# Substitutions in a minibinder against a cyanobacterial anti-sigma factor antagonist

The target was an anti-sigma factor antagonist from Cyanophyceae.

Target sequence: MFKVFQPNQFVTEVNAFEIREWVQDSISKGANHLLIDFQDVTFINSSGLGALAIALKMVRDAGCRLAICSLSAQARMTLEIAGMDRAFEIYACSDEFKRNTLEVQAQGV

Starting binder sequence: MSRIERAAERFVDSFGGFDSEEDREFLKRFMIRVLRRLIRFLDDDDDDDDDDDKLRFIALNFTDLLIPLLNA

Co-folded model of the target and the binder:
Amino acid sequence: MFKVFQPNQFVTEVNAFEIREWVQDSISKGANHLLIDFQDVTFINSSGLGALAIALKMVRDAGCRLAICSLSAQARMTLEIAGMDRAFEIYACSDEFKRNTLEVQAQGV
Amino acid sequence: MSRIERAAERFVDSFGGFDSEEDREFLKRFMIRVLRRLIRFLDDDDDDDDDDDKLRFIALNFTDLLIPLLNA
């Protein structure tokens, strides 16, 4: 089962708690593939990166998978400067993530 | 304690909301790595034309981390 979260406009301290709650709720409902879709996100800062780092740790601790997709140029550069571009599974869009997830399920059920 | 470590500690204190000390320490170590990368980025031989734009980008997007560093 997979779950998608789509932040609106920003990924900063303002919605860091919402991201953590979404991760906890998704895991509690039995999701094992989580995606954060950045298609509407125009700005991410250090606090947003912190929220994503904590989310990644929570997901890994639960034995689940977290990916991100649809990064703007600003978000991509922020991740690259922070050295996070290799820490996350990054997809161009949600359809690419879903295709990869179906391939993983077919190989490792 | 180094200036980078003090800045990361202040950032993590204001970030708040941790379920465990382990999560808090994880974020602190993560932010130390980010600070070191920012300093290296700012400290390289960067006389090219893009330097002012890169500095503005860092100032705008990493403000939450830079303010504790300046005060550390």
């Amino acid at each position: 089962m997979f779950k998608v979260f789509q932040p609106n406009q920003f990924v900063t301290e303002v919605n860091a708690f919402e991201i953590r709650e979404w991760v906890q709720d998704s895991i509690s409902k039995g999701a094992n593939h989580l995606l954060i879709d950045f298609q509407d996100v125009t700005f991410i800062n250090s606090s947003g990166l912190g929220a994503l780092a904590i989310a990644l740790k929570m997901v890994r601790d639960a034995g689940c998978r977290l990916a991100i997709c649809s990064l703007s140029a600003q978000a991509r550069m922020t991740l690259e400067i922070a050295g996070m571009d290799r820490a996350f599974e990054i997809y161009a869009c949600s359809d690419e993530f879903k295709r990869n997830t179906l391939e993983v399920q077919a190989q490792g059920v | 304690m180094s200036r980078i470590e003090r800045a990361a500690e202040r950032f993590v204190d204001s970030f708040g909301g941790f379920d465990s000390e382990e999560d808090r320490e994880f974020l602190k170590r993560f932010m130390i790595r980010v600070l070191r990368r920012l300093i290296r980025f700012l400290d390289d031989d960067d006389d090219d034309d893009d330097d002012d734009d890169k500095l503005r980008f860092i100032a705008l997007n990493f403000t939450d981390l830079l303010i504790p560093l300046l005060n550390a």

All structures and outcomes reported here were computed predictions, and real binding may differ from them.

## 1. D64P

Predicted affinity increased over the starting design with D64P. In binder helix 3, Asp64 had hydrogen-bonded to target Asn45 and Ser47, but it lay close to the like charge of target Glu13. Pro64 packed against Asn45 and Ser47 without that charge. Binder Phe62 and Leu65 gained contacts with target Ser46, and binder Phe18 met target Ile54, while binder Phe15 left target Ser47.

Relief of charge repulsion may have outweighed the lost hydrogen bonds, although proline's restricted backbone could also have contributed. D64P was carried forward.

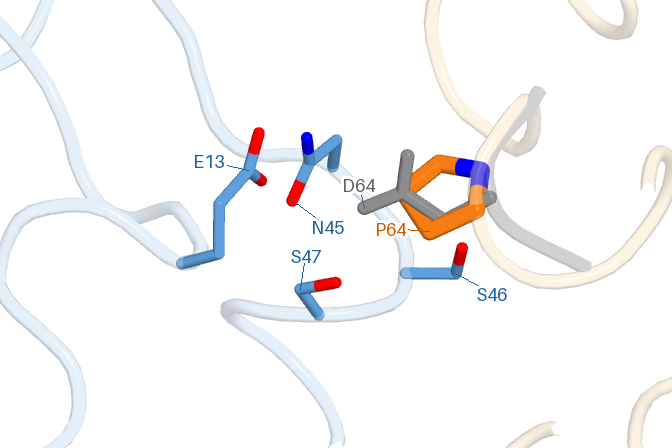
D64P, with the old side chain in gray, the new one in orange, and target Glu13, Asn45, Ser46 and Ser47 in blue. Only one of the repeated predictions is pictured each time, with dashes for its possible hydrogen bonds; the discussion ignores those that don't recur across predictions.

## 2. E22D + N61Y

The design with E22D + N61Y scored level with the best design so far. In binder helix 2, Glu22 had rested against target Lys57, which the shorter Asp22 only grazed. In helix 3, Tyr61 exchanged the hydrogen bond from Asn61 to target Gln74 for packing against target Phe43 and Gln74. Its backbone hydrogen bond to target Ser46 survived, but the one from binder Leu65 was lost. The new aromatic contacts may have offset these losses, and neither substitution was kept.

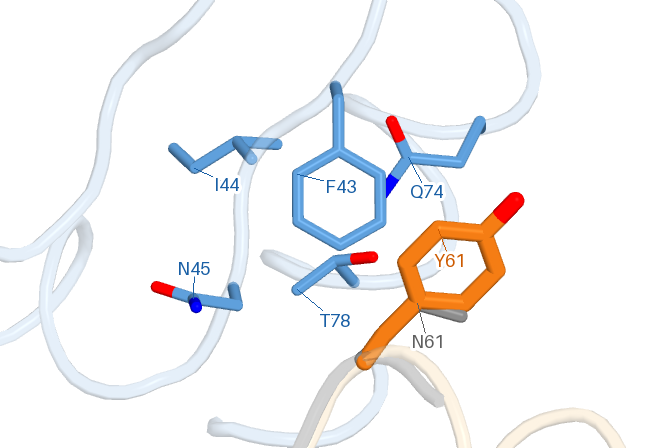
N61Y beside target Phe43, Ile44, Asn45, Gln74 and Thr78.

## 3. L60I + N61T

The modelled interface improved with L60I + N61T. In binder helix 3, Ile60 lay against target Phe43, as Leu60 had. Binder Thr61 retained the backbone hydrogen bond to target Ser46 and gave up the bond to target Gln74 for a contact with target Thr78.

Both new side chains branch close to the backbone and may have fitted this surface more snugly, but their separate contributions were unresolved. Both became part of the best design so far.

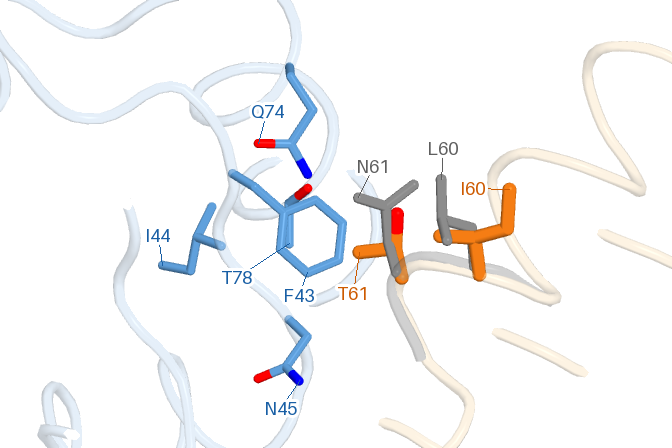
L60I + N61T with target Phe43, Ile44, Asn45, Gln74 and Thr78.

## 4. D23Q + V34F

Combining D23Q + V34F in binder helix 2 caused a large predicted loss. Asp23 had formed a salt bridge with target Lys57 while sitting near the like charge of target Asp61. Neutral Gln23 lost both interactions and leaned on target Ile54, which binder Phe15 now also touched. Binder Val34 had contacted only target Ala82, whereas Phe34 reached target Leu49 and Ile81 as well.

The lost salt bridge, crowding by the aromatic ring, or both could explain why the additional packing came with a worse outcome. The pair was discarded.

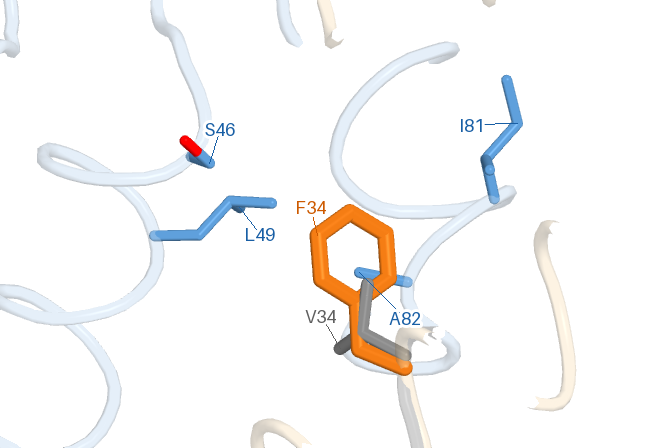
V34F among target Ser46, Leu49, Ile81 and Ala82.

## 5. G17K

Predicted affinity was essentially unchanged by G17K. Gly17, in the loop between binder helices 1 and 2, had made marginal contact with target Arg20. Lys17 hydrogen-bonded to that arginine through the backbone, an interaction that does not require a lysine side chain. Glycine was retained.

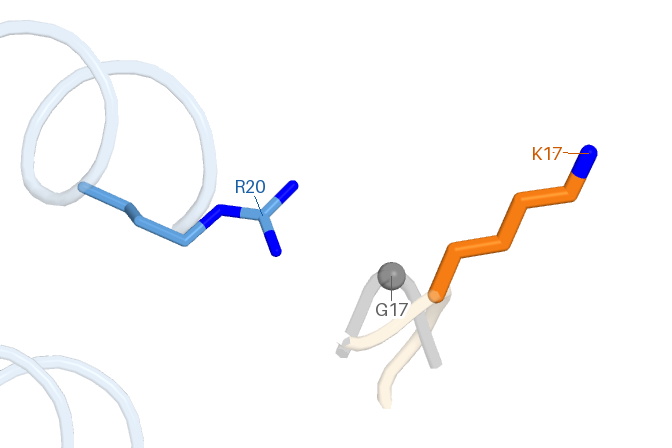
G17K next to target Arg20.

## 6. D19E

D19E gave neither a predicted gain nor a loss. Asp19, in the same binder loop, only brushed target Gln24, and Glu19 did the same. Lengthening the acidic side chain created no firmer contact, and the substitution was not adopted.

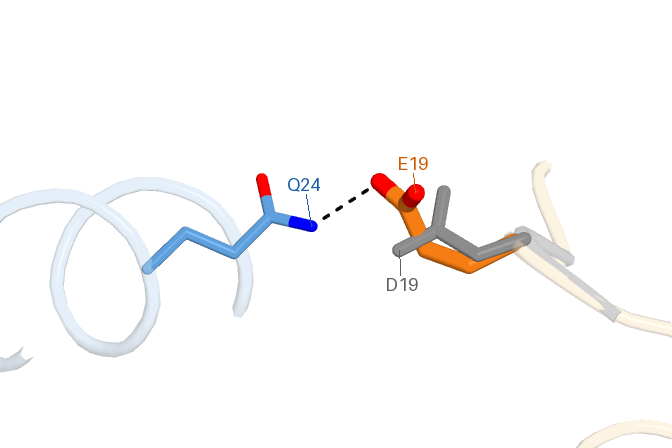
D19E next to target Gln24.

## 7. D46E

With D46E, the binder was about as likely to bind, by the model, as the best design so far. Position 46 lay in an acidic binder loop, where neither aspartate nor glutamate made a persistent contact with the target. A charge-preserving change there evidently mattered little, and aspartate stayed.

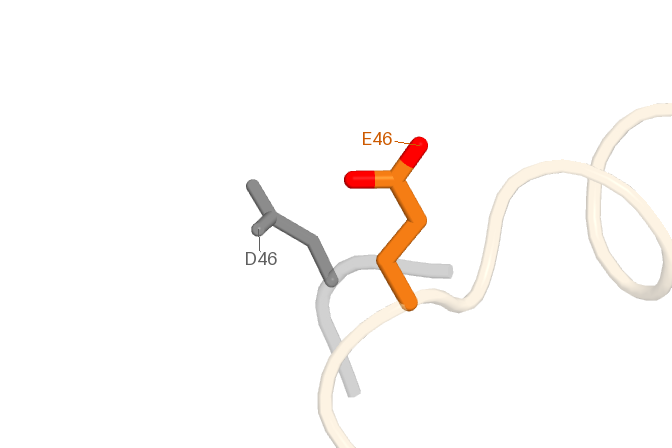
D46E, with no target residue near enough to be drawn.

## 8. F62H

Predicted affinity decreased sharply with F62H. From binder helix 3, Phe62 had nestled against target Ser46, Leu49, Thr78 and Ile81. His62 kept only the contact with Ser46, and neighbouring binder Thr61 lost its packing against target Thr78.

Histidine is smaller and more polar than phenylalanine, so it was probably a poor cover for this largely nonpolar patch. Phe62 was retained.

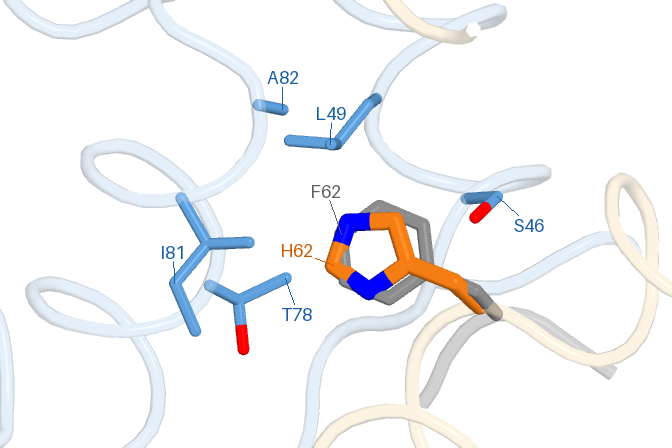
F62H with target Ser46, Leu49, Thr78, Ile81 and Ala82.

## 9. F30V

The F30V design scored above the best design so far. In binder helix 2, Phe30 had packed against target Ala53 and Met84, while the smaller Val30 scarcely reached Ala53. New contacts appeared elsewhere, between binder Phe11 and target Ser46 and between binder Ile58 and target Ile81.

The contacts at position 30 alone did not explain the gain. Removing the bulky ring may have let the other helices settle more closely onto the target. F30V was carried forward along with L60I, N61T and D64P.

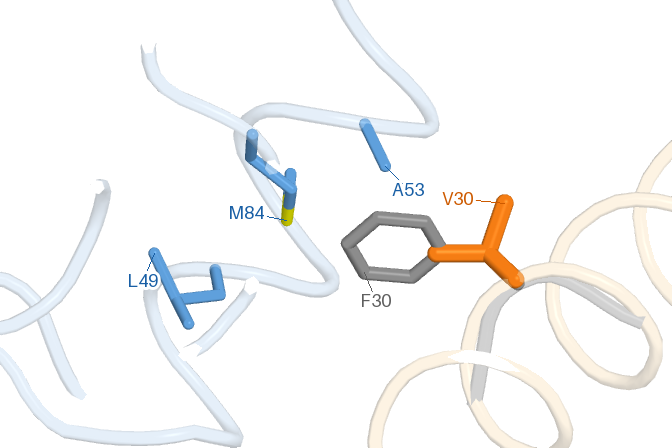
F30V opposite target Leu49, Ala53 and Met84.

## 10. R37Y

R37Y left predicted affinity about where it was. In binder helix 2, Arg37 had hydrogen-bonded to the backbone of target Glu80 and Ile81 and lain across target Ala82 and Gly83. Tyr37 preserved only the packing.

Binder Arg33 gained a hydrogen bond to the backbone of target Gly83, and binder Val34 reached target Met84. Meanwhile, binder Ile58 and Phe62 lost contact with target Ile81 and Leu49, respectively. These shifts may have balanced out, and Arg37 was kept.

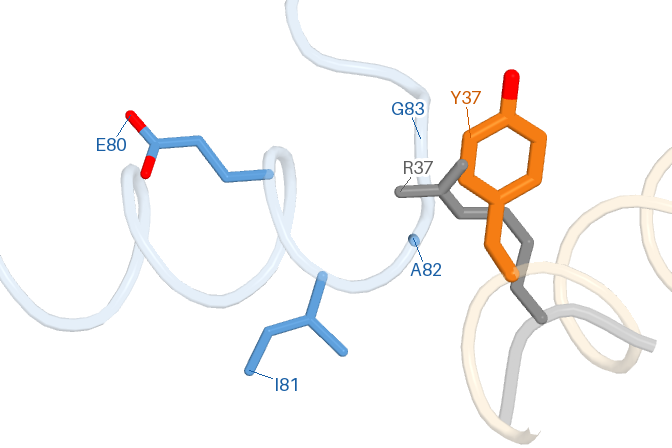
R37Y alongside target Glu80, Ile81, Ala82 and Gly83.

## 11. F62I

The modelled interface deteriorated markedly with F62I. Binder Phe62 had spanned target Ser46, Leu49, Thr78, Ile81 and Ala82, but Ile62 touched only Ser46. Binder Phe15 also parted from target Ala16.

Nonpolar isoleucine lost the patch much as histidine had, which suggested that the site depended on the reach and flat shape of the phenyl ring, beyond hydrophobicity alone. The substitution was rejected.

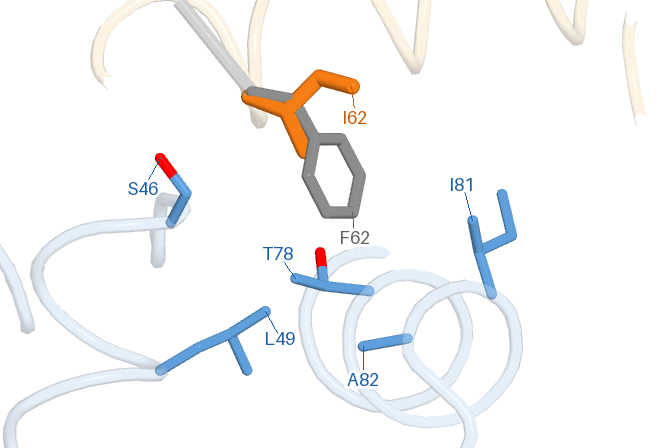
F62I with target Ser46, Leu49, Thr78, Ile81 and Ala82.

## 12. F15Y + T61S

F15Y + T61S produced no clear change in predicted affinity. In binder helix 1, Phe15 had covered target Ala16, Gly50 and Ala51. Tyr15 still covered the first two and hydrogen-bonded to the backbone of Ala51. Binder Ser61 kept the backbone bond to target Ser46, but replaced threonine's packing against target Thr78 with a hydrogen bond to target Gln74.

Binder Leu65 gained a backbone hydrogen bond to target Ser46, while binder Phe11 and Ile58 lost their contacts with target Ser46 and Ile81, respectively. Trading packing for hydrogen bonds brought no net benefit, and the pair was set aside.

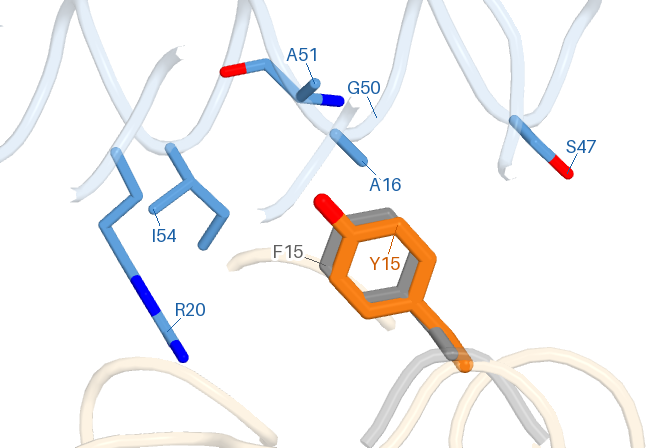
F15Y with target Ala16, Arg20, Ser47, Gly50, Ala51 and Ile54.

## 13. T61S

On its own, T61S scored on a par with the best design so far. Binder Ser61 again exchanged contact with target Thr78 for a hydrogen bond to target Gln74, and binder Leu65 again bonded to target Ser46.

Threonine's methyl group thus appeared dispensable. The constant feature of binder position 61 was its backbone hydrogen bond to target Ser46, present with asparagine, tyrosine, threonine and serine. Thr61 remained in place.

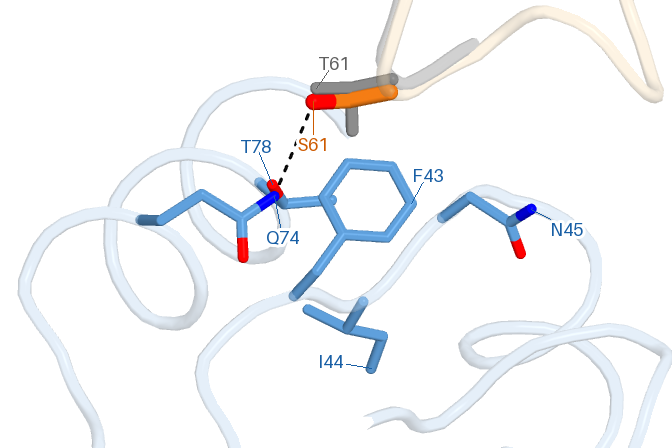
T61S beside target Phe43, Ile44, Asn45, Gln74 and Thr78.

## 14. F15Y

F15Y alone was also neutral in the model. Like Phe15, binder Tyr15 lay over target Gly50, but it hydrogen-bonded to the backbone of target Ala51 in place of packing against Ala16 and Ala51. Binder Phe11 lost contact with target Ser46. The new bond may only have repaid the lost packing and the cost of removing water from the hydroxyl group. Phe15 was kept.

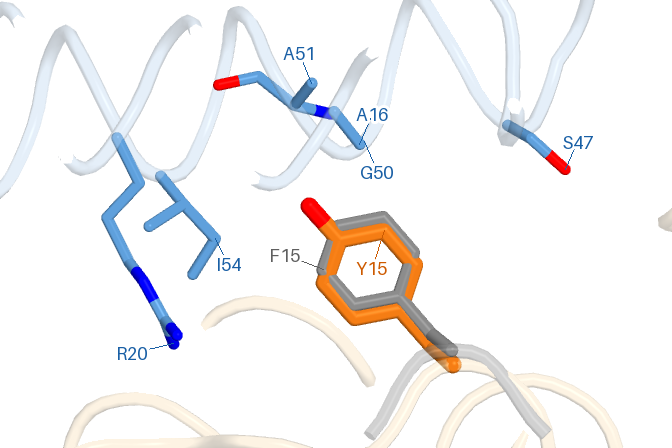
F15Y near target Ala16, Arg20, Ser47, Gly50, Ala51 and Ile54.

## 15. V34I

Predicted affinity held steady with V34I. In binder helix 2, Ile34 rested on target Ala82 just as Val34 had, so the extra carbon was tolerated but found no new partner. This modest enlargement did not settle whether the much larger Phe34 had caused the loss in design 4. Valine was retained.

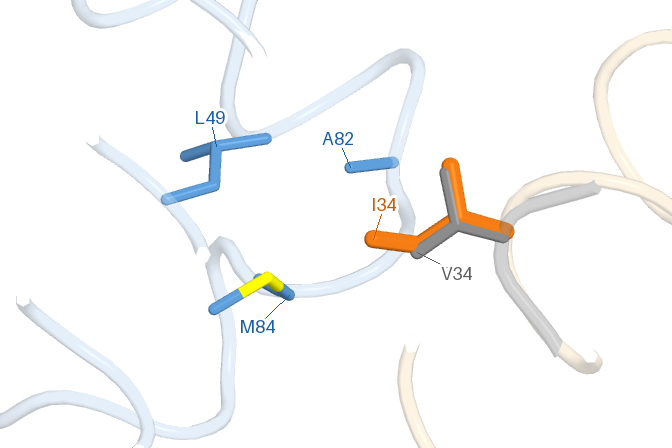
V34I with target Leu49, Ala82 and Met84.

## 16. D19L

The D19L design was no more or less likely to bind, by the model. In the best design so far, binder Asp19 hydrogen-bonded to target Gln24, whereas Leu19 turned to the nonpolar target Ile54.

The surrounding contacts shifted as well. Binder Phe18 moved from target Ile54 to target Phe17 and Arg20, binder Gly17 lost its backbone bond to target Arg20, and binder Phe15 reached target Ser47. The loop seemed able to adopt alternative arrangements of similar quality, and D19L was not carried forward.

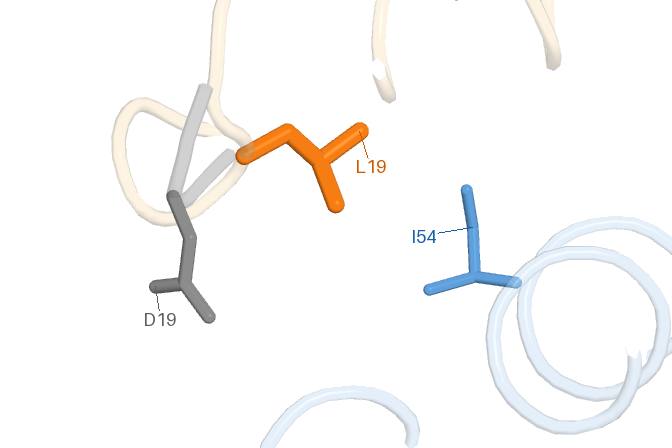
D19L near target Ile54, with the old binder laid onto the new pose.

## 17. D49G

D49G made no appreciable difference to predicted affinity. Neither Asp49 nor Gly49, in the binder's acidic loop, engaged the target consistently. Removing a charge and allowing more backbone freedom there appeared unimportant to the interface, and aspartate was kept.

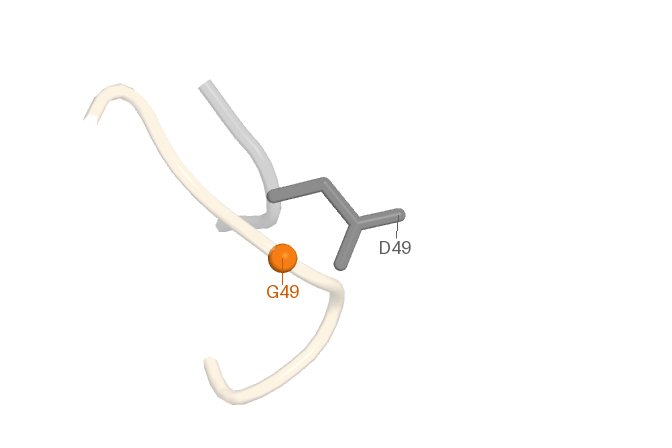
D49G, with no target residue close enough to appear.

## 18. R33D

The design with R33D scored about the same as the best design so far. In binder helix 2, neither Arg33 nor Asp33 held a stable contact with the target, which probably explained why charge reversal was tolerated. Binder Ile58 lost its contact with target Ile81 at no evident cost. The substitution was not adopted.

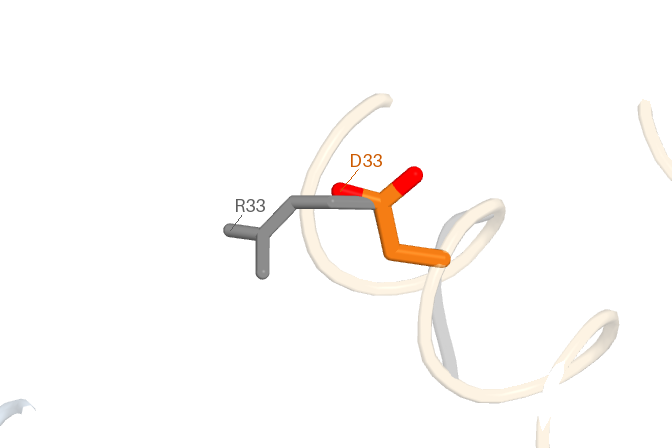
R33D, with no target residue within drawing range.

## The final design and what the predictions favor

The best design overall was design 9, carrying F30V + L60I + N61T + D64P. It scored far above the starting design, and its interface was predicted with confidence.

Final binder sequence: MSRIERAAERFVDSFGGFDSEEDREFLKRVMIRVLRRLIRFLDDDDDDDDDDDKLRFIAITFTPLLIPLLNA

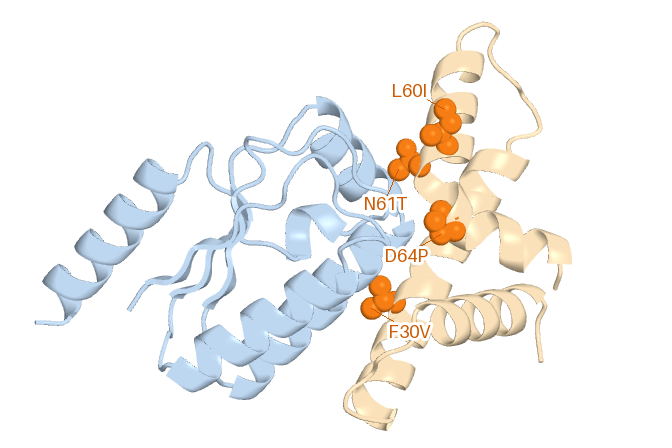
The whole final complex, with the target in pale blue, the binder in pale orange and the side chains that differ from the start as orange spheres.

The predictions most clearly favored phenylalanine at binder position 62, covering target Ser46, Leu49, Thr78, Ile81 and Ala82. Around it, they favored proline over aspartate at 64, near target Glu13, and isoleucine at 60 paired with threonine or serine at 61, whose backbone bonded to target Ser46. In binder helix 2, valine was preferred to phenylalanine at 30, and either valine or isoleucine suited 34. At binder position 15, either phenylalanine or tyrosine could lie over target Gly50.

The modelled interface also included binder Phe57 against target Met77 and Ile81, binder Phe26 and Leu27 against target Ala53 and Ile54, respectively, and salt bridges from binder Glu22 and Asp23 to target Lys57. None of these was tested in isolation. Substitutions in the binder loops and at positions 33 and 37 made little predicted difference.

The changes to avoid, by the model, were histidine or isoleucine at binder position 62 and the combination D23Q + V34F. Overall, the predictions favored a well-seated phenyl ring with compact, uncharged side chains nearby, and they did not reliably reward extra bulk or extra hydrogen bonds.